# Minibinder variants against a DUF5333 domain-containing protein

Target, the DUF5333 domain-containing protein from *Pararhodobacter zhoushanensis*: MSIKHAAFGAVVAATLGIAAPVQATSQEEINATLQADPQIWRDLFSLAVADEIRKNCETIEARTLRATGFVLGLYNEARSRGYSRQEIRAFQTADSTETRMRAEVMAYFAEHGVREGAPDTYCALGLSEIAAGSQAGELLRAR

Starting minibinder: PLSKVEQLLVAFLKKAEKKGLKDWLGFKELIALIFDIVEDFEDEEIESPEEIREVADKMADYVQKKIKKLSKDQKKEIKKLFKEAAEEVIKKN

Backbone model:
Amino acid sequence: MSIKHAAFGAVVAATLGIAAPVQATSQEEINATLQADPQIWRDLFSLAVADEIRKNCETIEARTLRATGFVLGLYNEARSRGYSRQEIRAFQTADSTETRMRAEVMAYFAEHGVREGAPDTYCALGLSEIAAGSQAGELLRAR
Amino acid sequence: PLSKVEQLLVAFLKKAEKKGLKDWLGFKELIALIFDIVEDFEDEEIESPEEIREVADKMADYVQKKIKKLSKDQKKEIKKLFKEAAEEVIKKN
Repeated sequence: MSIKHAAFGAVVAATLGIAAPVQATSQEEINATLQADPQIWRDLFSLAVADEIRKNCETIEARTLRATGFVLGLYNEARSRGYSRQEIRAFQTADSTETRMRAEVMAYFAEHGVREGAPDTYCALGLSEIAAGSQAGELLRAR
Repeated sequence: PLSKVEQLLVAFLKKAEKKGLKDWLGFKELIALIFDIVEDFEDEEIESPEEIREVADKMADYVQKKIKKLSKDQKKEIKKLFKEAAEEVIKKN
């Protein structure tokens, strides 16, 4: 169901020779807004950090139920702000979102001594996140 | 409060974790699975136990198609776990 895409389609109809589509917010503008949102972006960042740690450290595991609740909470927060399901999905999968997230996660890992191909460095960061009770740490558990 | 779809998903993931299936499902795959299921099933009106079982079966089919590199045994386990999740959700509602 694409109510906002239908409104975007109405924006397209307006741009076909009648009026500027000043009422529609483009997906690029939505993506930029959500990427700049301190809460939304920090939550996504925490998920990405936790995921990279557990993938590269065999002694740290995901807390699957907590992660599921965290993702559902994030989704519901975006919906409460008026974004459609399609808009949230498009934001999450957008090339600009993925590129920015990858860059920030890599920088974070580099700052904390994580080296690609060195599992012990991921484990060290994971244990530090768990001990600190960070958002990423709360998604993880040491085995 | 969680919707019936959300309850089914949580119950399934809890059971899958106890069966050791969680290690093949990364957070990226988990996020995609959650978003896809919520998007595809959230609008379904689910009231009766029969409807809960039908949605759980559809969710099992969806998961089997979306998660790569599942063995035949893992596919059977996923279906079994969604059936168990359905009965748990029915019991709670």

All structures and binding effects described here are computed, not measured.

## 1. L30H

The L30H variant is predicted to bind worse than the starting design, which remains the template for further mutations. L30, in binder helix 2, only grazes target T64, A67 and T68. With histidine there, the binder cannot be placed reliably on the target. A polar ring may suit this spot less than leucine does.

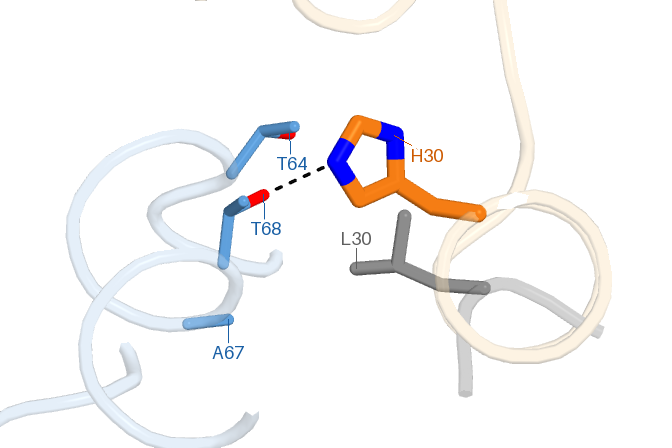
L30H, with the old side chain in gray, the new one in orange, and target T64, A67 and T68 in blue. Only one of the repeated predictions is pictured each time, with dashes for its possible hydrogen bonds; the text goes by what most predictions agree on, which may be fewer bonds.

## 2. I34V and D43A

Built from the template, the I34V/D43A variant is predicted to be neither stronger nor weaker, and is set aside. In helix 2, the smaller valine keeps target V71 and L72 but loses T68. Loop residue 43 gives up its salt bridge to target R85. Binder F35 also loses target V71, and binder E42 its hydrogen bond to target Y75. These losses do not explain the even result.

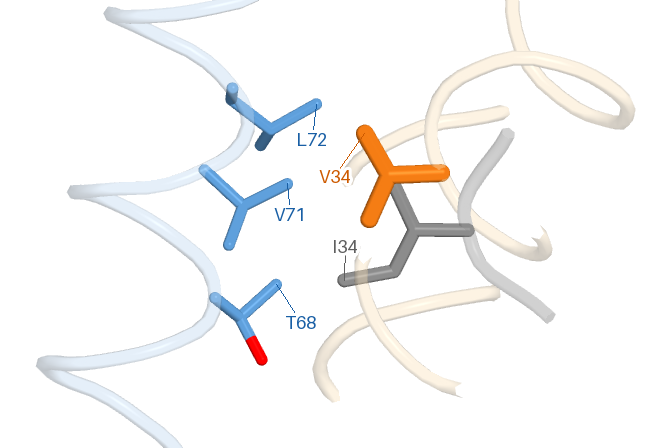
I34V beside target T68, V71 and L72.

## 3. E6D

For E6D, modelled binding is weaker than the template's. E6, in binder helix 1, rests against target L72, while the variant has no dependable bound structure. Aspartate keeps the charge but is a methylene shorter, suggesting that reach or helix stability matters here.

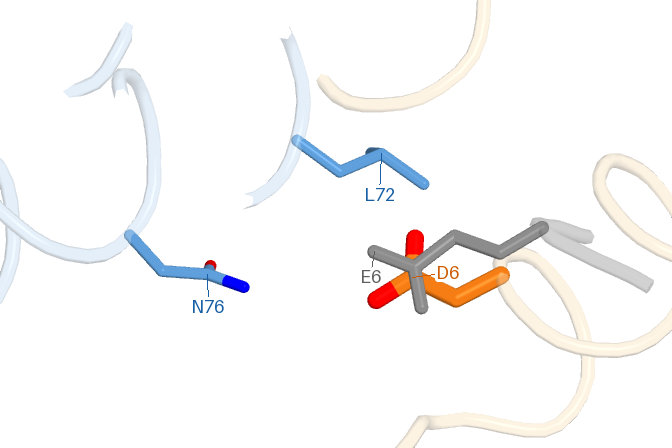
E6D with target L72 and N76.

## 4. F27K

The F27K variant is expected to bind the target worse. In binder helix 2, F27 nestles among target A50, D51, A62, A67 and L139, and forms a backbone hydrogen bond with D51. The lysine variant's placement is uncertain. Burying a charge in this largely nonpolar pocket is probably costly, even with an aspartate nearby.

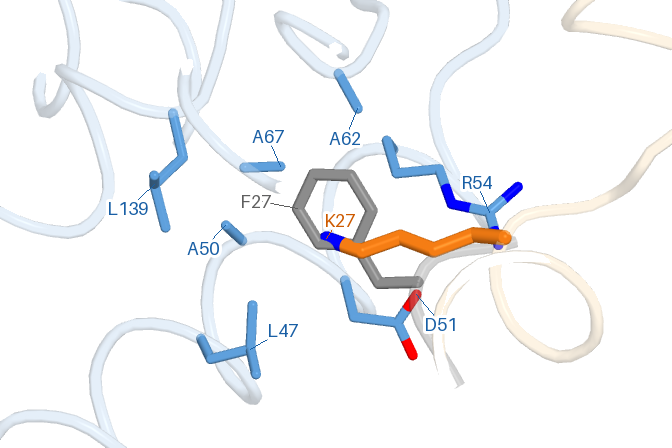
F27K among target L47, A50, D51, R54, A62, A67 and L139.

## 5. L13H and L30F

Made from the template, the L13H/L30F variant is the weaker predicted binder. In the template, L13 of helix 1 lies against target T68, and L30 brushes the same patch. The variant yields no trustworthy complex. Added polarity at 13 or added bulk at 30 could be responsible, but the effects cannot be separated.

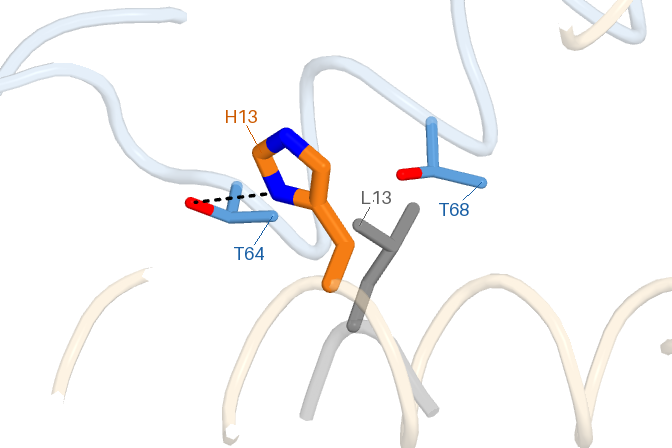
L13H near target T64 and T68.

## 6. K22Y and G26Q

With K22Y and G26Q, computed binding falls below the template's. Binder loop residue K22 forms a salt bridge with target E61 while sitting near the like-charged target R143, and binder G26 skims target D51 and R54. The variant's contacts are unresolved. Tyrosine cannot keep the salt bridge, and glutamine may restrict a loop that relies on glycine's flexibility.

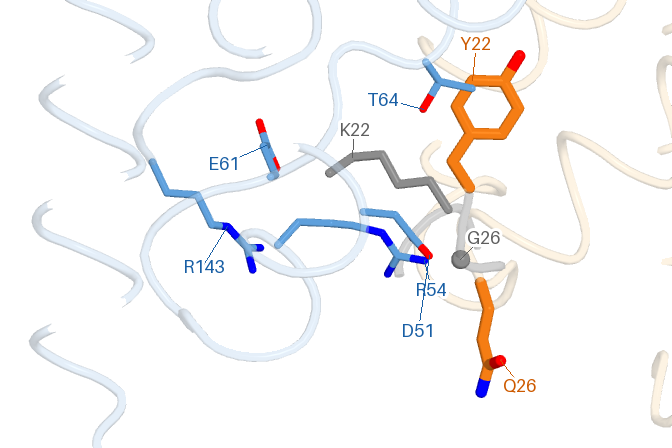
K22Y and G26Q with target D51, R54, E61, T64 and R143.

## 7. F27K and E42F

The F27K/E42F variant is predicted to bind worse. Again no reliable complex emerges. Phenylalanine cannot reproduce the hydrogen bond to target Y75 or the salt bridge to target R85 made by binder loop residue E42. However, F27K is unfavorable by itself, so the effect of E42F is unknown.

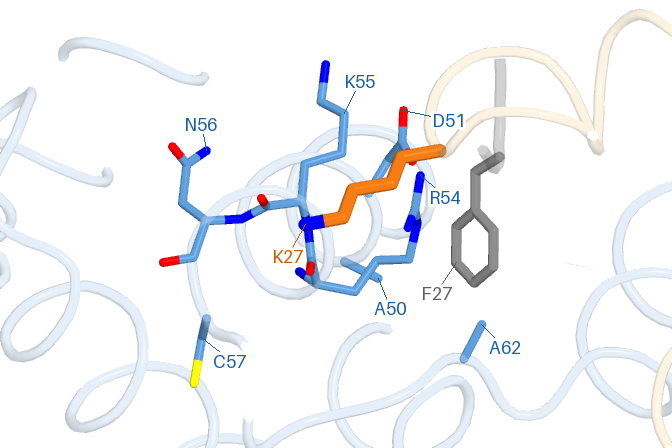
F27K laid onto the template's pose, with target A50, D51, R54, K55, N56, C57 and A62.

## 8. L13F

Derived from the template, the L13F variant is by far the stronger predicted binder and becomes the new template. Leucine reaches only target T68, whereas phenylalanine spreads over T64, L65 and T68. Further along helix 1, binder E6 gains a hydrogen bond to target N76. The broad ring plausibly buries more of the nonpolar surface offered by the target's leucine and threonine methyl groups.

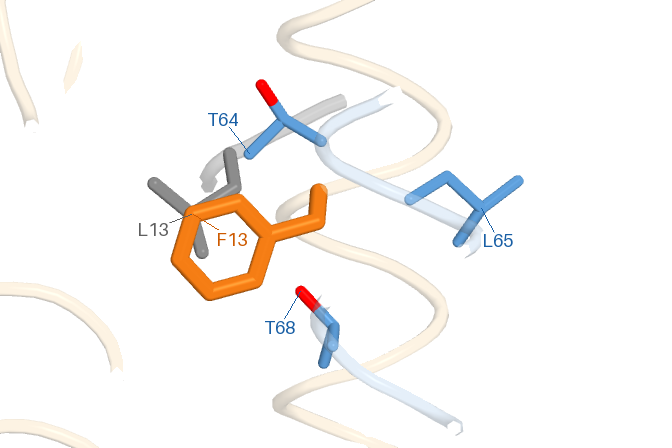
L13F against target T64, L65 and T68.

## 9. L9A and I31A

For L9A with I31A, modelled binding is far weaker than the template's. In helix 1, residue 9 loses its faint contact with target L72. In helix 2, alanine at 31 keeps target V71 but no longer reaches L47 or Q92. Binder K22 now lies near target R141 instead of R143. A gap left at 31 is a likely cause, though neither mutation is tested alone.

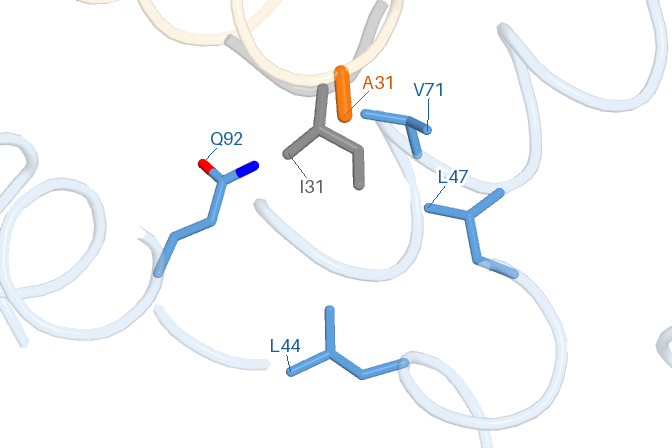
I31A with target L44, L47, V71 and Q92.

## 10. L30N and I31F

The L30N/I31F variant is expected to bind far worse. In the template, L30 sits against target A67, and I31 against target L47, V71 and Q92. The variant cannot be positioned with confidence. Asparagine may weaken both the nonpolar packing and the helix, while phenylalanine may be too large for the space isoleucine fills.

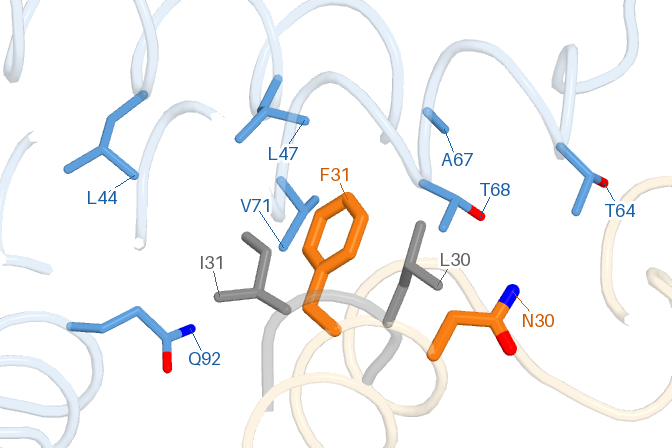
I31F and L30N with target L44, L47, T64, A67, T68, V71 and Q92.

## 11. L9I

Built on the template, the L9I variant is computed to bind about as well and is not kept. Isoleucine turns a glancing contact between helix 1 and target L72 into fuller packing. That extra contact apparently adds little.

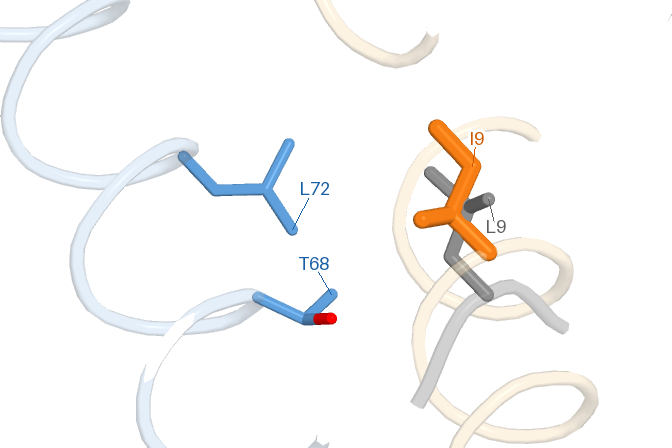
L9I near target T68 and L72.

## 12. F13Y and D40S

With F13Y and D40S, predicted binding is much weaker than the template's. Tyrosine keeps target T64 and T68 but loses L65. Residue 40, in binder helix 2, has no lasting target contact in either form. The contacts point to a poorly accommodated hydroxyl at 13, although serine could also destabilize its helix.

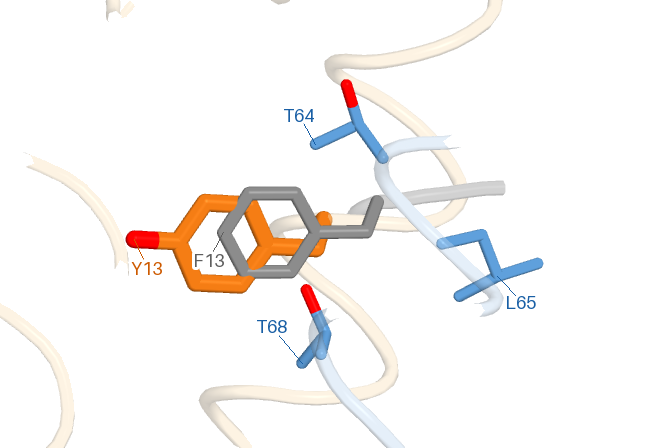
F13Y beside target T64, L65 and T68.

## 13. F27M and E39N

The F27M/E39N variant is predicted to bind about equally, so the template stands. Methionine loses target A67 but retains L47, A50, D51, A62, L139 and the backbone hydrogen bond, suggesting that the pocket does not require a ring. Later in helix 2, residue 39 stays against target R85, trading a hydrogen bond to target Y75 and a salt bridge to target R79 for a backbone hydrogen bond with R85.

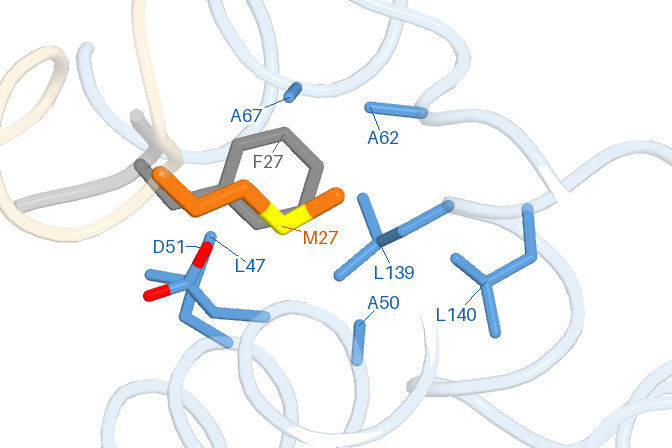
F27M among target L47, A50, D51, A62, A67, L139 and L140.

## 14. V38L and D43P

Made from the template, the V38L/D43P variant is the stronger modelled binder, and both mutations carry forward. In helix 2, leucine stays against target Y75 and adds a backbone hydrogen bond with target R85. Binder loop residue D43 has no persistent contact by this stage, while proline lightly meets R85.

Binder D36 and E39 also settle against target R89, and E39 against target Q86. Binder I34 loses target L72, and binder E42 its hydrogen bond to Y75. The larger side chain and stiffer loop may reseat this end of the helix, but neither can be credited alone.

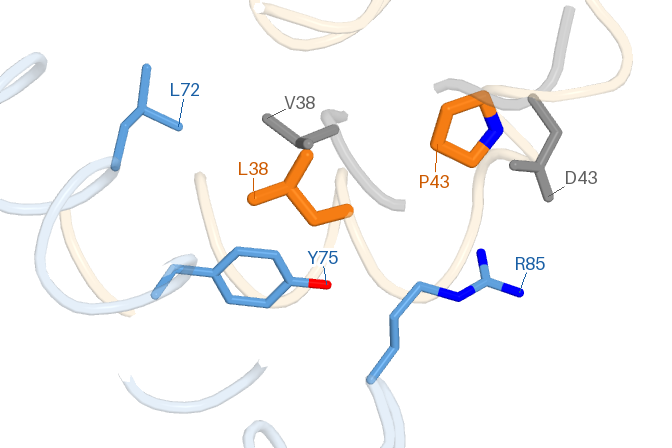
V38L and D43P with target L72, Y75 and R85.

## 15. F13L and F27Y

For F13L with F27Y, computed binding is far below the template's. Leucine at 13 loses target T64 and L65, keeping only T68. Tyrosine at 27 preserves the pocket contacts and adds hydrogen bonds to the backbone of target R63 and L139. Undoing the favorable L13F probably accounts for much of the drop, though burying a hydroxyl may also carry a cost.

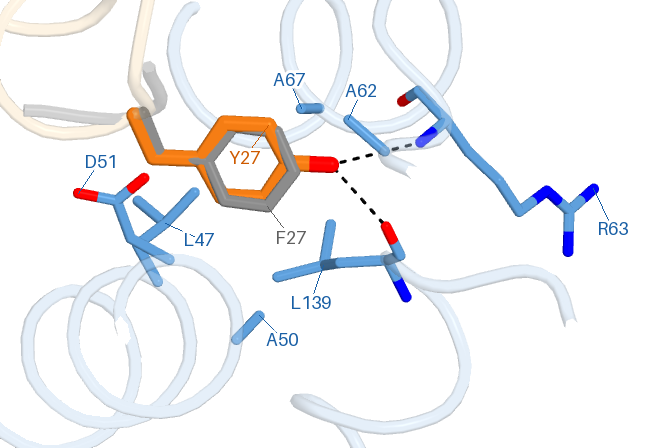
F27Y among target L47, A50, D51, A62, R63, A67 and L139.

## 16. E39H

The E39H variant is expected to bind about equally and is not adopted. Histidine keeps the packing against target R85, Q86 and R89 and the backbone hydrogen bond with R85, and adds a hydrogen bond to R89. Binder K28 gains a backbone hydrogen bond with target D51, and binder D40 a salt bridge to R89, while binder D36 loses its packing there. A negative charge at 39 seems dispensable.

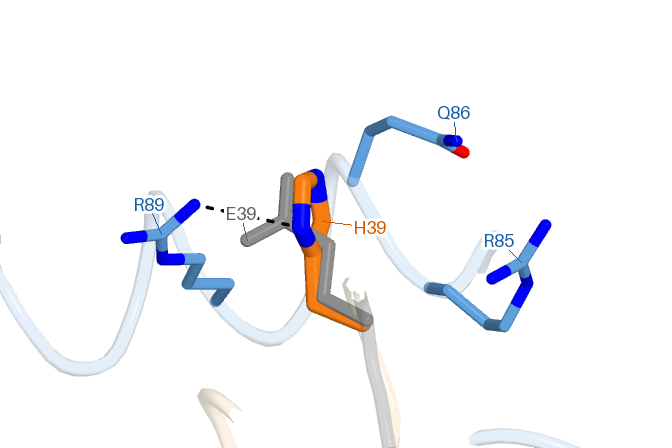
E39H with target R85, Q86 and R89.

## 17. E39W

Derived from the template, the E39W variant is much the weaker predicted binder. Tryptophan still lies against target R85 and Q86, but loses R89 and the backbone hydrogen bond with R85. Since histidine is tolerated, the larger, more hydrophobic indole probably fits this polar patch poorly.

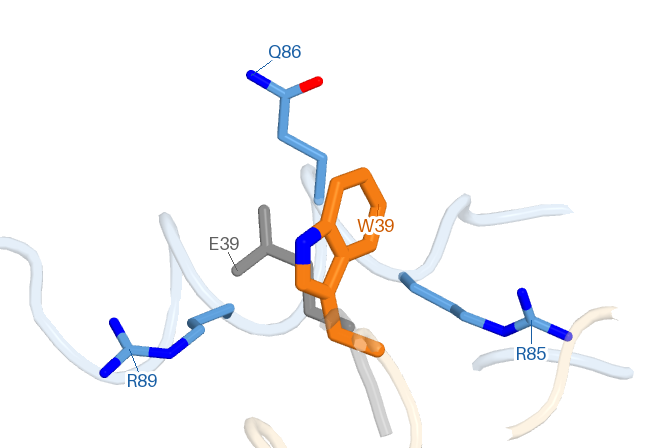
E39W with target R85, Q86 and R89.

## 18. A32L

With A32L, modelled binding roughly matches the template's, and the mutation is left out. Alanine in helix 2 just brushes target Q92, and leucine only skims Q92 and T93. The position appears too peripheral for added bulk to matter.

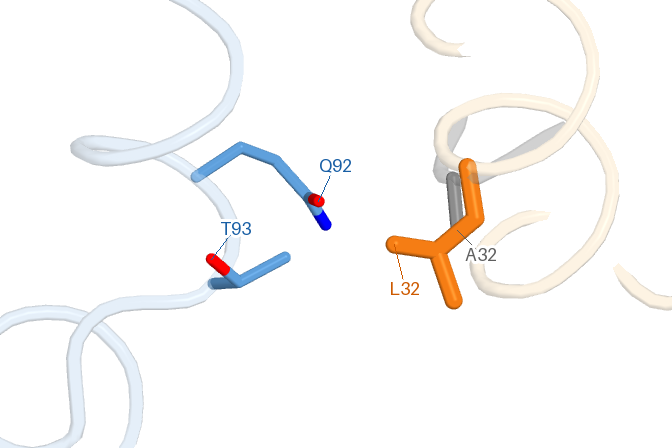
A32L near target Q92 and T93.

## 19. E6Q and F27I

The E6Q/F27I variant is predicted to bind better and becomes the template. Glutamine keeps glutamate's length, its packing against target L72 and its hydrogen bond to target N76. Isoleucine retains target L47, A50, D51, A62 and the backbone hydrogen bond, but loses A67 and L139.

Elsewhere, binder E42 regains its hydrogen bond to target Y75, and binder P43 closes onto target R85. That arginine loses its salt bridge with E42 and its backbone hydrogen bond with binder L38. These exchanges do not clearly explain the gain, and neither mutation is isolated.

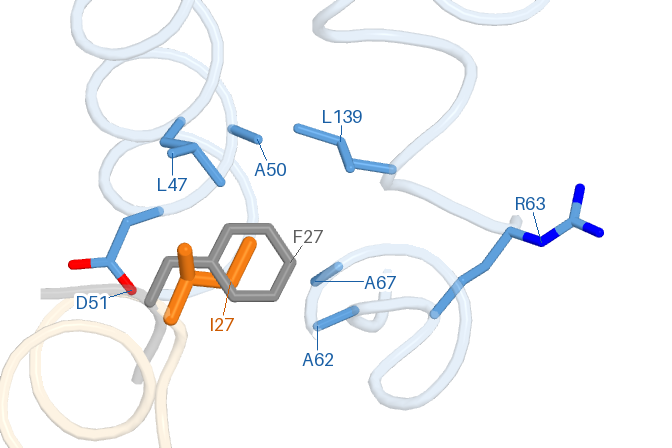
F27I among target L47, A50, D51, A62, R63, A67 and L139.

## The final design and the target's preferences

The best design overall carries E6Q, L13F, F27I, V38L and D43P. Its interface is modelled with confidence, and it is predicted to bind far better than the start.

Final sequence: PLSKVQQLLVAFFKKAEKKGLKDWLGIKELIALIFDILEDFEPEEIESPEEIREVADKMADYVQKKIKKLSKDQKKEIKKLFKEAAEEVIKKN

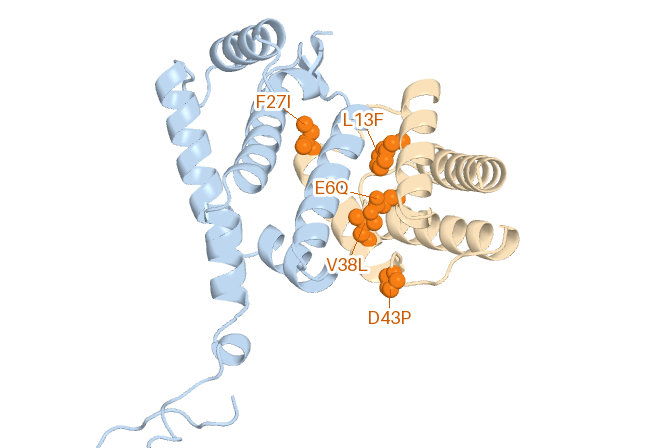
The final complex, with the target pale blue, the binder pale orange, and side chains that differ from the start as orange spheres.

On binder helix 1, the predictions favor phenylalanine at 13, over target T64 and T68, which is the clearest gain from a single mutation. At 6, they favor glutamine or glutamate, long enough to reach target L72 and N76.

Helix 2 carries most of the interface. Position 27 suits a nonpolar side chain, not necessarily aromatic, in the pocket formed by target L47, A50, D51 and A62. Binder L30, I31, I34, F35 and L38 extend this hydrophobic face across target A67, T68, V71, Y75 and I88, although F35 is never varied. Position 39 suits a moderately sized polar residue, and leucine at 38 is favored together with proline at 43. Around this face, binder K22, D23, K28 and D36 form salt bridges with target E61, R143, E98 and R89, respectively.

The predictions disfavor aspartate at 6, lysine at 27, histidine at 30 and tryptophan at 39. With less certainty, because the evidence comes from paired mutations, they also disfavor polar rings at 13, alanine or phenylalanine at 31, and replacing loop residues K22 and G26. Added hydrogen bonds or contacts do not by themselves ensure better predicted binding.